User: What is the target, and where is the site?

Expert: It is a plasmid stabilization protein from Caulobacter, possibly a single domain of it. The site combines helix, strand and loop residues, mixing aromatic and proline surfaces with several arginines.

User: The binder is an antibody Fv. Here are the sequences.

Target: MRRIRFSRRAKLDLIGIGDWIAKDRPCAARRFVEALVERTAGLSDNPELGPARPIYGAGIRGLSFPPYIILYRFSDLDVFIERVIHGARLPKNIR

Starting binder: VH: QVQLQESGPGLVAPSQSLSITCTVSGFSLTDYDINWVRQPPGKGLEWLGMIWSDGDTDYNSALKSRLSISKDNSKSQVFLKMNSLHTDDTARYYCARDDFGGMGYWGQGTTLTVSS VL: DIVLTQSPASLSASVGETVTITCRASGNIEDFLAWYQQKQGKSPQLLVYSASTLRDGVPSRFSGSGSGTQYSLKINSLQPEDFGSYYCQHYLGIPFTFGGGTKLEIK

Predicted complex (target, then binder):
């Protein structure tokens, strides 16, 4: 069973998403971010749950949480959440 | 209060160019993305393109060669330009702000008629 | 580009009936789907996003469901204000595309 770890950049992505939602819907912002984090829990037992997404980089997989994609990679011990990006956007957001 | 309003020329001759302005209020264009959608009379909706909050753009692949979207954040205006107009471009043109998943706020639309 | 095929193209129903409109995608859109209602002469209004999430203020008689390439909008106990056109739209990647629409008319 792998540990779920969020990169610094992914934590900043989540803060930005939460702040953006909170402009119109403050109560929904926290619930959305919590649900997104909860969605990543399944990767602990099944790190291949998200399909390979090489457009975002070598070894990158993506788990959908509309309107976002959770970009991650994994090792024998860990799942690394690298970014949370908008699903419509080309990989410009990864650079 | 979020509002969007389109304004345009109404009637334009074929082969000329179109410019439609979307004026927004109640939010900043540096925070939200704006989509353009059109609807020919009696027909369905067609996505034309969008401008992201950071100014990047994406377009309908079939129309990309004729479209340009830009904005002026300080004036709260988004601009749609289209070259080489055909009678098939006759439609109601909407701007719409993204909501959380989908386009939650729409202008009333402005009608463009392309006719000689 | 993802093509969305709606069915039926038109539908007649009475107030109080339950109807279902379907949207089929040409590729997996992973629940990146929205539903819109458009009343005659008005702008579209967002009803459902993320395939099944009701927008705040939309009556609970509307529900979205589906996954992968097959999605549905269900309207329970139709009301007079529900008649109009309905569109699905995907937003997984560019370009966004709309379905062809479903016109819901009073019987």
């Amino acid at each position: 069973m792998r540990r779920i770890r969020f990169s610094r950049r992914a934590k900043l992505d989540l803060i930005g998403i939460g702040d953006w939602i909170a402009k119109d819907r403050p109560c929904a912002a926290r619930r959305f971010v919590e649900a997104l984090v909860e969605r990543t829990a399944g990767l602990s037992d099944n790190p291949e749950l998200g399909p390979a997404r090489p457009i975002y980089g070598a070894g990158i997989r993506g788990l959908s949480f509309p309107p976002y994609i959770i970009l991650y990679r994994f090792s024998d011990l860990d799942v690394f959440i690298e970014r949370v990006i908008h699903g419509a956007r080309l990989p410009k957001n990864i650079r | 209060q979020v509002q969007l309003q389109e304004s345009g020329p109404g009637l334009v001759a074929p082969s000329q160019s179109l410019s439609i302005t979307c004026t927004v209020s109640g939010f900043s264009l540096t925070d939200y993305d704006i989509n353009w959608v059109r609807q020919p009379p009696g027909k369905g909706l067609e996505w034309l393109g969008m401008i992201w909050s950071d100014g990047d753009t994406d377009y309908n692949s079939a129309l990309k060669s004729r479209l340009s979207i830009s904005k002026d954040n300080s004036k709260s205006q988004v601009f749609l330009k289209m070259n080489s107009l055909h009678t098939d471009d006759t439609a109601r043109y909407y701007c719409a702000r993204d909501d959380f998943g989908g386009m939650g706020y729409w202008g009333q639309g402005t009608t463009l008629t392309v006719s000689s | 580009d993802i093509v969305l095929t709606q069915s039926p193209a038109s539908l007649s129903a009475s107030v109080g009936e339950t109807v279902t409109i379907t949207c089929r995608a040409s590729g997996n859109i992973e629940d990146f789907l929205a539903w819109y209602q458009q009343k005659q002469g008005k702008s579209p209004q967002l009803l459902v996003y993320s395939a099944s999430t009701l927008r705040d203020g939309v009556p609970s008689r509307f529900s979205g469901s589906g996954s992968g390439t097959q999605y549905s909008l269900k309207i329970n106990s139709l009301q007079p204000e529900d008649f109009g056109s309905y569109y699905c739209q995907h937003y997984l990647g560019i370009p966004f595309t709309f379905g062809g629409g479903t016109k819901l008319e009073i019987k």

How should I read the results?

Expert: All structures and binding effects here are computed, not measured. H: and L: mark the binder's heavy and light chains, numbered sequentially along each, and unprefixed residues belong to the target. Each round is compared with the parent sequence, the best design so far.

User: What does L:Ile94Pro do?

Expert: It ranks far worse. L:Ile94, in CDR-L3, packs against Ala88, while the variant has no reliable pose. Proline may distort the loop as well as removing that hydrophobic contact.

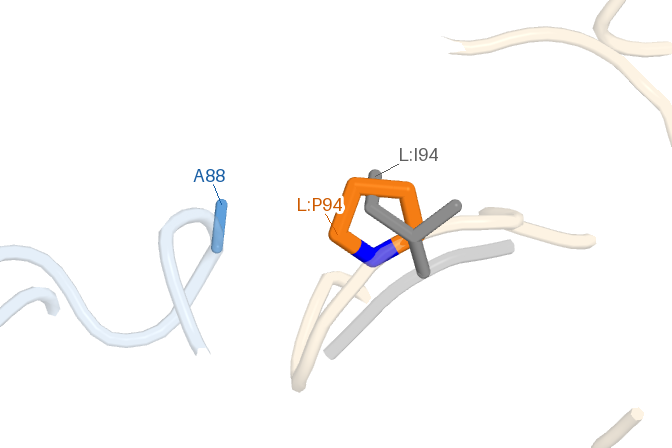
L:Ile94Pro is shown near Ala88, with the old side chain gray, the new one orange and target residues blue. Dashes in these pictures mark polar contacts in a single prediction; the text goes by what most predictions agree on, which may be fewer bonds.

User: And H:Trp52Glu + L:Tyr49Asp + L:Asp56Glu?

Expert: Predicted binding is greatly reduced, and the complex cannot be placed confidently. H:Trp52 in CDR-H2 lies against His86, Ala88 and Arg89, a broad surface glutamate cannot cover. That loss is the likeliest cause, since framework L:Tyr49 has no stable contact and L:Asp56 only grazes Arg25.

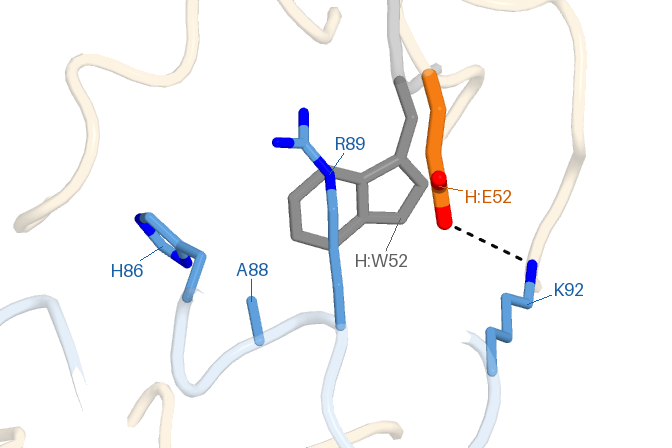
H:Trp52Glu is shown with His86, Ala88, Arg89 and Lys92.

User: What about H:Tyr32Phe + H:Asp54Ser + H:Asp56Gln?

Expert: These are predicted to weaken binding, with no dependable pose. In the parent sequence, H:Tyr32 of CDR-H1 packs against Trp20, and both CDR-H2 aspartates form salt bridges with Arg89. Phenylalanine keeps the ring, so losing the negative charges seems the more probable cause.

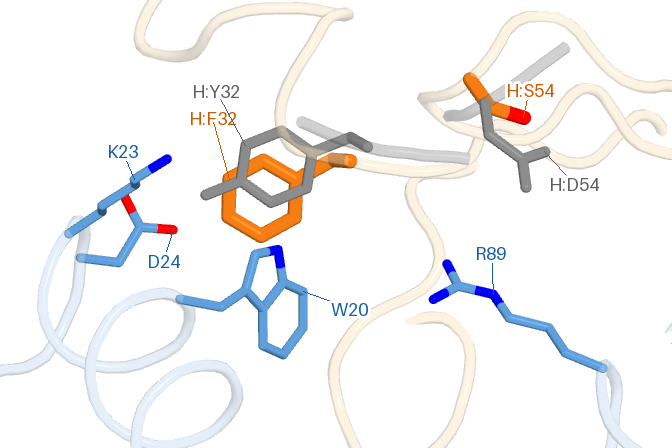
H:Tyr32Phe and H:Asp54Ser are shown with Trp20, Lys23, Asp24 and Arg89.

User: How does H:Asp98Trp + L:Phe32Met fare?

Expert: The pair is predicted to be strongly deleterious, leaving the pose uncertain. L:Phe32 in CDR-L1 covers Ser64, Pro66, Pro67 and Gly87, and flat rings stack well on prolines. H:Asp98 in CDR-H3 only brushes Trp20. Either the lost ring or the added bulk could be responsible.

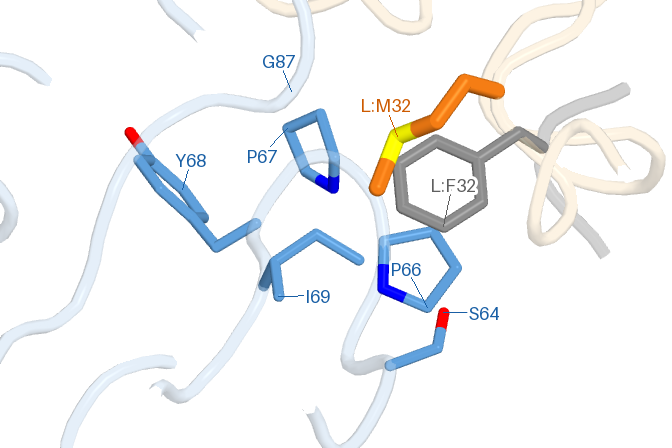
L:Phe32Met is shown with Ser64, Pro66, Pro67 and Gly87.

User: What happens with H:Arg97Asn?

Expert: It is predicted to impair binding severely. H:Arg97, at the base of CDR-H3, forms a salt bridge with Asp24, which short, neutral asparagine cannot replace. No convincing pose remains, suggesting that this charge pair helps anchor the loop.

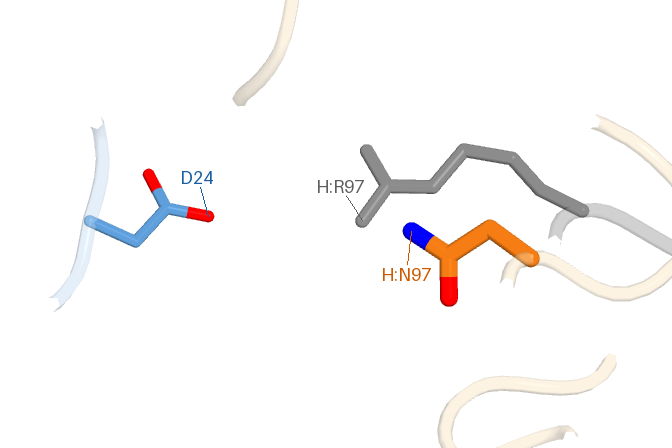
H:Arg97Asn is shown with Asp24.

User: And H:Phe100Met + L:Gly93Tyr?

Expert: Predicted binding is improved, and this becomes the parent sequence. In CDR-H3, H:Phe100 packs against Ile21, Phe32 and Pro67; methionine keeps the first two and trades Pro67 for Arg25, perhaps fitting better through its flexibility. In CDR-L3, the backbone hydrogen bond from L:Gly93 to Gly87 goes, and tyrosine makes no consistent contact. Elsewhere, Lys92 gains a hydrogen bond with the H:Thr57 backbone and a salt bridge with H:Asp58. Neither swap can be credited alone.

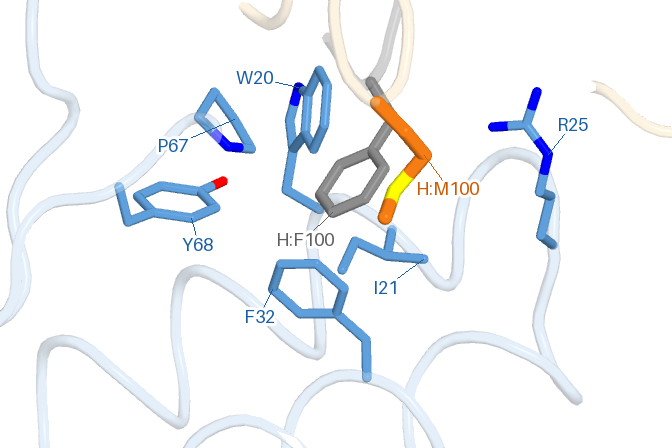
H:Phe100Met is shown with Ile21, Arg25, Phe32 and Pro67.

User: What does L:Glu30Ile + L:Asp56Glu give?

Expert: It ranks much worse, without a trustworthy pose. L:Glu30 in CDR-L1 makes a salt bridge with Arg53 and a hydrogen bond with Ser64, and isoleucine can make neither. This probably matters more than the conservative swap at L:Asp56, on the edge of the interface.

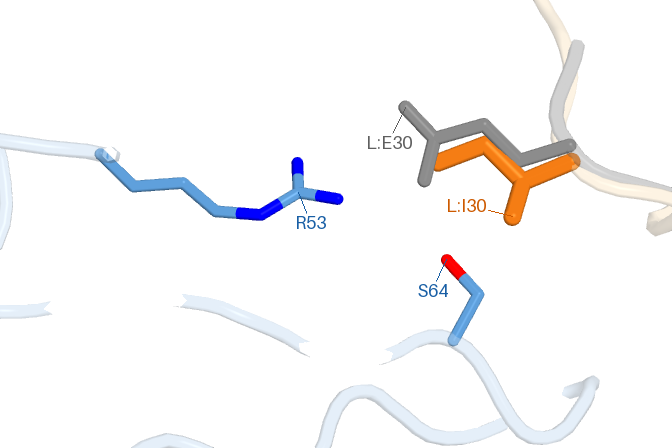
L:Glu30Ile is overlaid on the earlier design's pose beside Arg53 and Ser64.

User: How about L:Glu30Lys + L:Tyr91Phe?

Expert: Predicted binding is sharply reduced, and the pose is unresolved. Lysine would put a positive charge where glutamate pairs with Arg53. L:Tyr91 in CDR-L3 rests on Pro67, as phenylalanine also could, so the charge reversal is the stronger suspect.

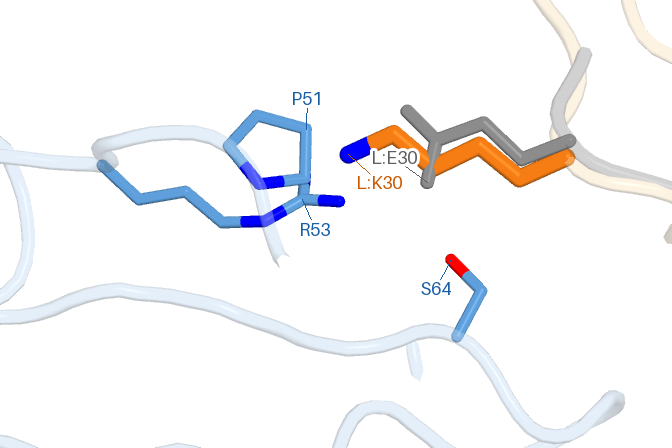
L:Glu30Lys is overlaid on the earlier design's pose near Pro51, Arg53 and Ser64.

User: And L:Asp56Glu + L:Tyr91Asp + L:Ile94Leu?

Expert: This combination ranks far worse and yields no reliable complex. Aspartate replaces the ring on Pro67 with a charge, plausibly a poor match for that nonpolar surface. Leucine also changes the shape offered to Ala88, and the effects cannot be separated.

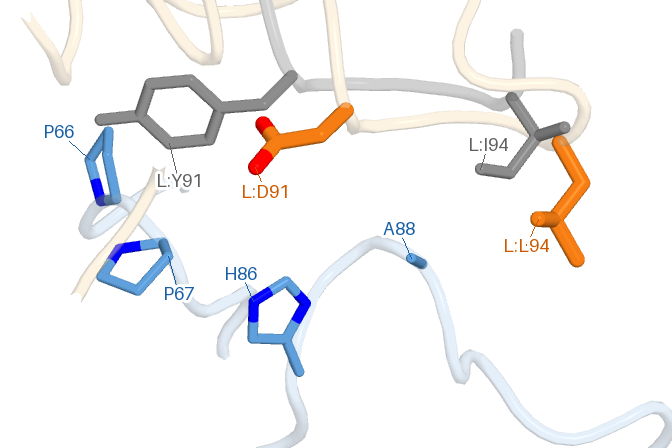
L:Tyr91Asp and L:Ile94Leu are shown with Pro66, Pro67, His86 and Ala88.

User: What about H:Gly102Ala + L:Tyr91Phe + L:Phe96Leu?

Expert: Together they are predicted to strengthen binding, and all are carried forward. L:Phe91 keeps the Pro67 contact, so the hydroxyl appears dispensable. L:Leu96 gives up its predecessor's packing on Ala88, and H:102 in CDR-H3 has no steady contact either way.

Elsewhere, H:Asp56 switches its salt bridge from Lys92 to Arg89, H:Thr57 releases Lys92, H:Asp54 pairs with Arg95, and L:Phe32 reaches Tyr68. The benefit may come from this resettling of the loops.

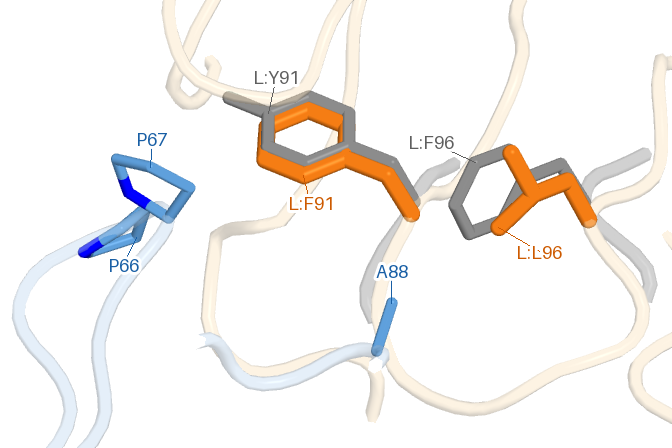
L:Tyr91Phe and L:Phe96Leu are shown with Pro66, Pro67 and Ala88.

User: How does H:Asp54Asn + H:Asp58Gln + L:Leu92Arg do?

Expert: It is predicted to be highly deleterious, with no settled pose. Asparagine cannot keep the salt bridges from H:Asp54 to Arg89 and Arg95. H:Asp58 only skims Leu90, and L:Leu92 skims Ile69 and Gly87, but all these swaps make the binder more positive, which probably suits this arginine-rich site poorly.

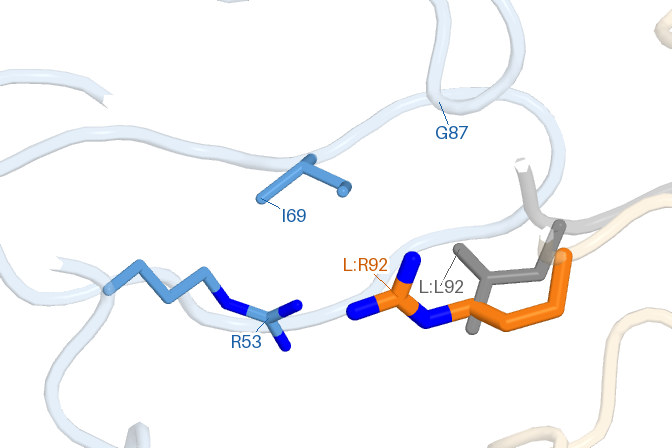
L:Leu92Arg is overlaid on the earlier design's pose near Arg53, Ile69 and Gly87.

User: And L:Ile29Val?

Expert: It ranks worse. Neither residue at this CDR-L1 position contacts the target consistently. Yet H:Asp54 loses Arg95 and H:Asp56 loses Arg89, while H:Asp56 and H:Asp58 pair with Lys92. The contacts do not explain how the effect travels so far.

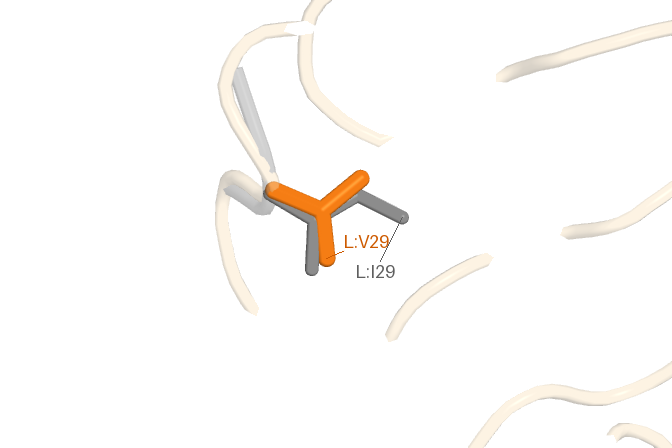
L:Ile29Val is shown, with no target residue close enough to draw.

User: What does H:Asp58Trp + L:Phe32Gln do?

Expert: Predicted binding is much reduced, and the placement is uncertain. Polar glutamine replaces the ring spanning Ser64, Pro66, Pro67 and Tyr68. As with methionine earlier, losing that ring is a plausible cause, though tryptophan near Leu90 could also crowd CDR-H2.

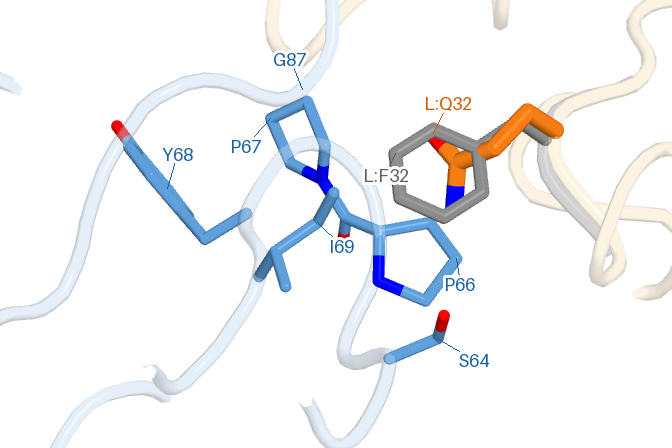
L:Phe32Gln is overlaid on the earlier design's pose with Ser64, Pro66, Pro67 and Tyr68.

User: And H:Tyr32Ser?

Expert: This swap is predicted to be beneficial and enters the parent sequence. Tyrosine packs against Trp20 and hydrogen-bonds to Asp24, whereas serine hardly reaches Trp20. The H:Asp31 backbone also loses its hydrogen bond to Trp20. In exchange, H:Asp33 and H:Ser53 pack against Trp20, and H:Asp98 hydrogen-bonds to it. The smaller side chain seems to let the tryptophan settle among the heavy-chain loops.

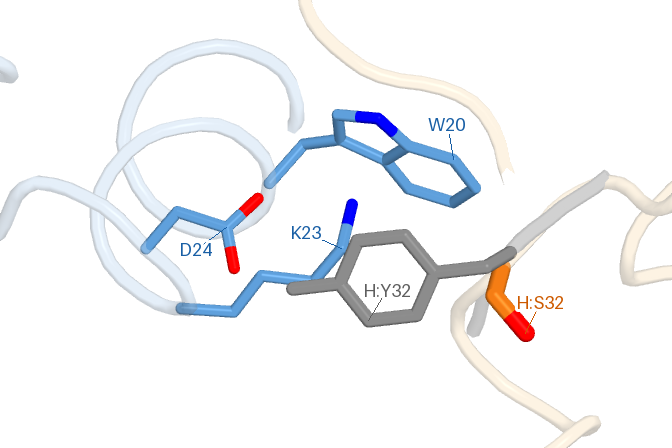
H:Tyr32Ser is shown with Trp20, Lys23 and Asp24.

User: What about L:Ser50Arg + L:Leu92Ile?

Expert: The pair is predicted to weaken binding greatly, with no credible pose. L:Ser50 in CDR-L2 sits lightly against Pro66, where arginine may be too large. L:Leu92 now packs against Gly87, and isoleucine's branching could disturb that fit.

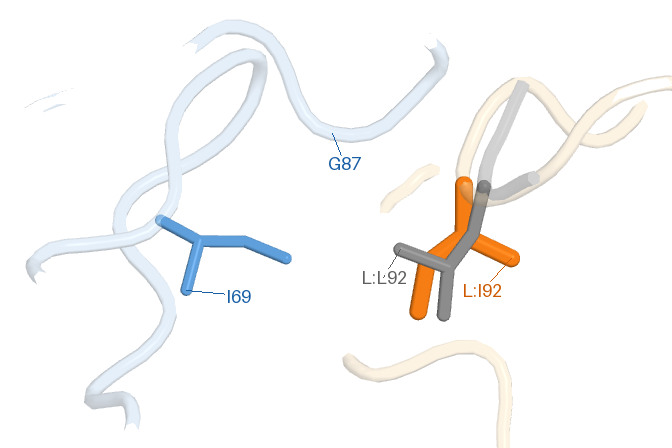
L:Leu92Ile is overlaid on the earlier design's pose beside Ile69 and Gly87.

User: Which design is best overall?

Expert: The one carrying H:Tyr32Ser + H:Phe100Met + H:Gly102Ala + L:Tyr91Phe + L:Gly93Tyr + L:Phe96Leu. It ranks far better than the start and has a confidently predicted interface, in which L:Tyr93 now hydrogen-bonds to Arg53 and, through its backbone, to Gly87.

Final sequence: VH: QVQLQESGPGLVAPSQSLSITCTVSGFSLTDSDINWVRQPPGKGLEWLGMIWSDGDTDYNSALKSRLSISKDNSKSQVFLKMNSLHTDDTARYYCARDDMGAMGYWGQGTTLTVSS VL: DIVLTQSPASLSASVGETVTITCRASGNIEDFLAWYQQKQGKSPQLLVYSASTLRDGVPSRFSGSGSGTQYSLKINSLQPEDFGSYYCQHFLYIPLTFGGGTKLEIK

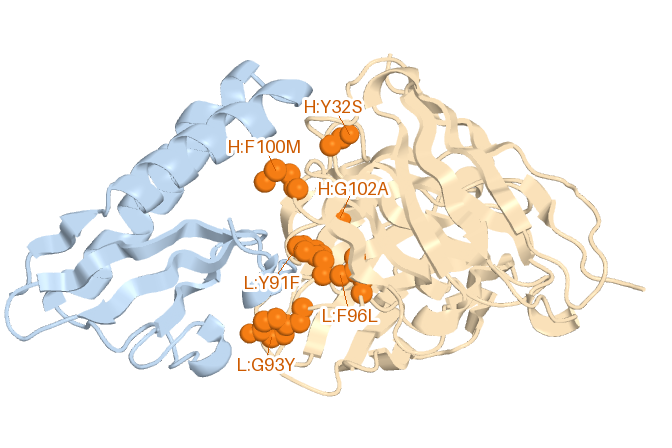
The final complex shows the target in pale blue, the binder in pale orange and the changed side chains as orange spheres.

User: So what does this target want from a binder?

Expert: The predictions favor acidic side chains facing its basic ones: L:Glu30 at Arg53, H:Asp54 and H:Asp56 at Arg89, H:Asp54 also at Arg95, H:Asp98 at Lys23, and H:Asp99 at Arg25. Asp24 calls for the opposite charge, supplied by H:Arg97.

They also favor aromatic rings at L:32 and L:91 over Pro66 and Pro67, and H:Trp52 across His86, Ala88 and Arg89. L:Ile94 suits Ala88, H:Met100 fits against Ile21 and Phe32, and a small residue at H:32 appears to leave room for Trp20.

They argue against removing those charge pairs or the rings at H:52, L:32 and L:91, adding positive charge near the arginines, putting proline at L:94, or shortening L:Ile29. The evidence is firmest for H:32, H:97, L:29 and L:94, which are swapped alone; the rest is inferred from combined swaps and modelled contacts.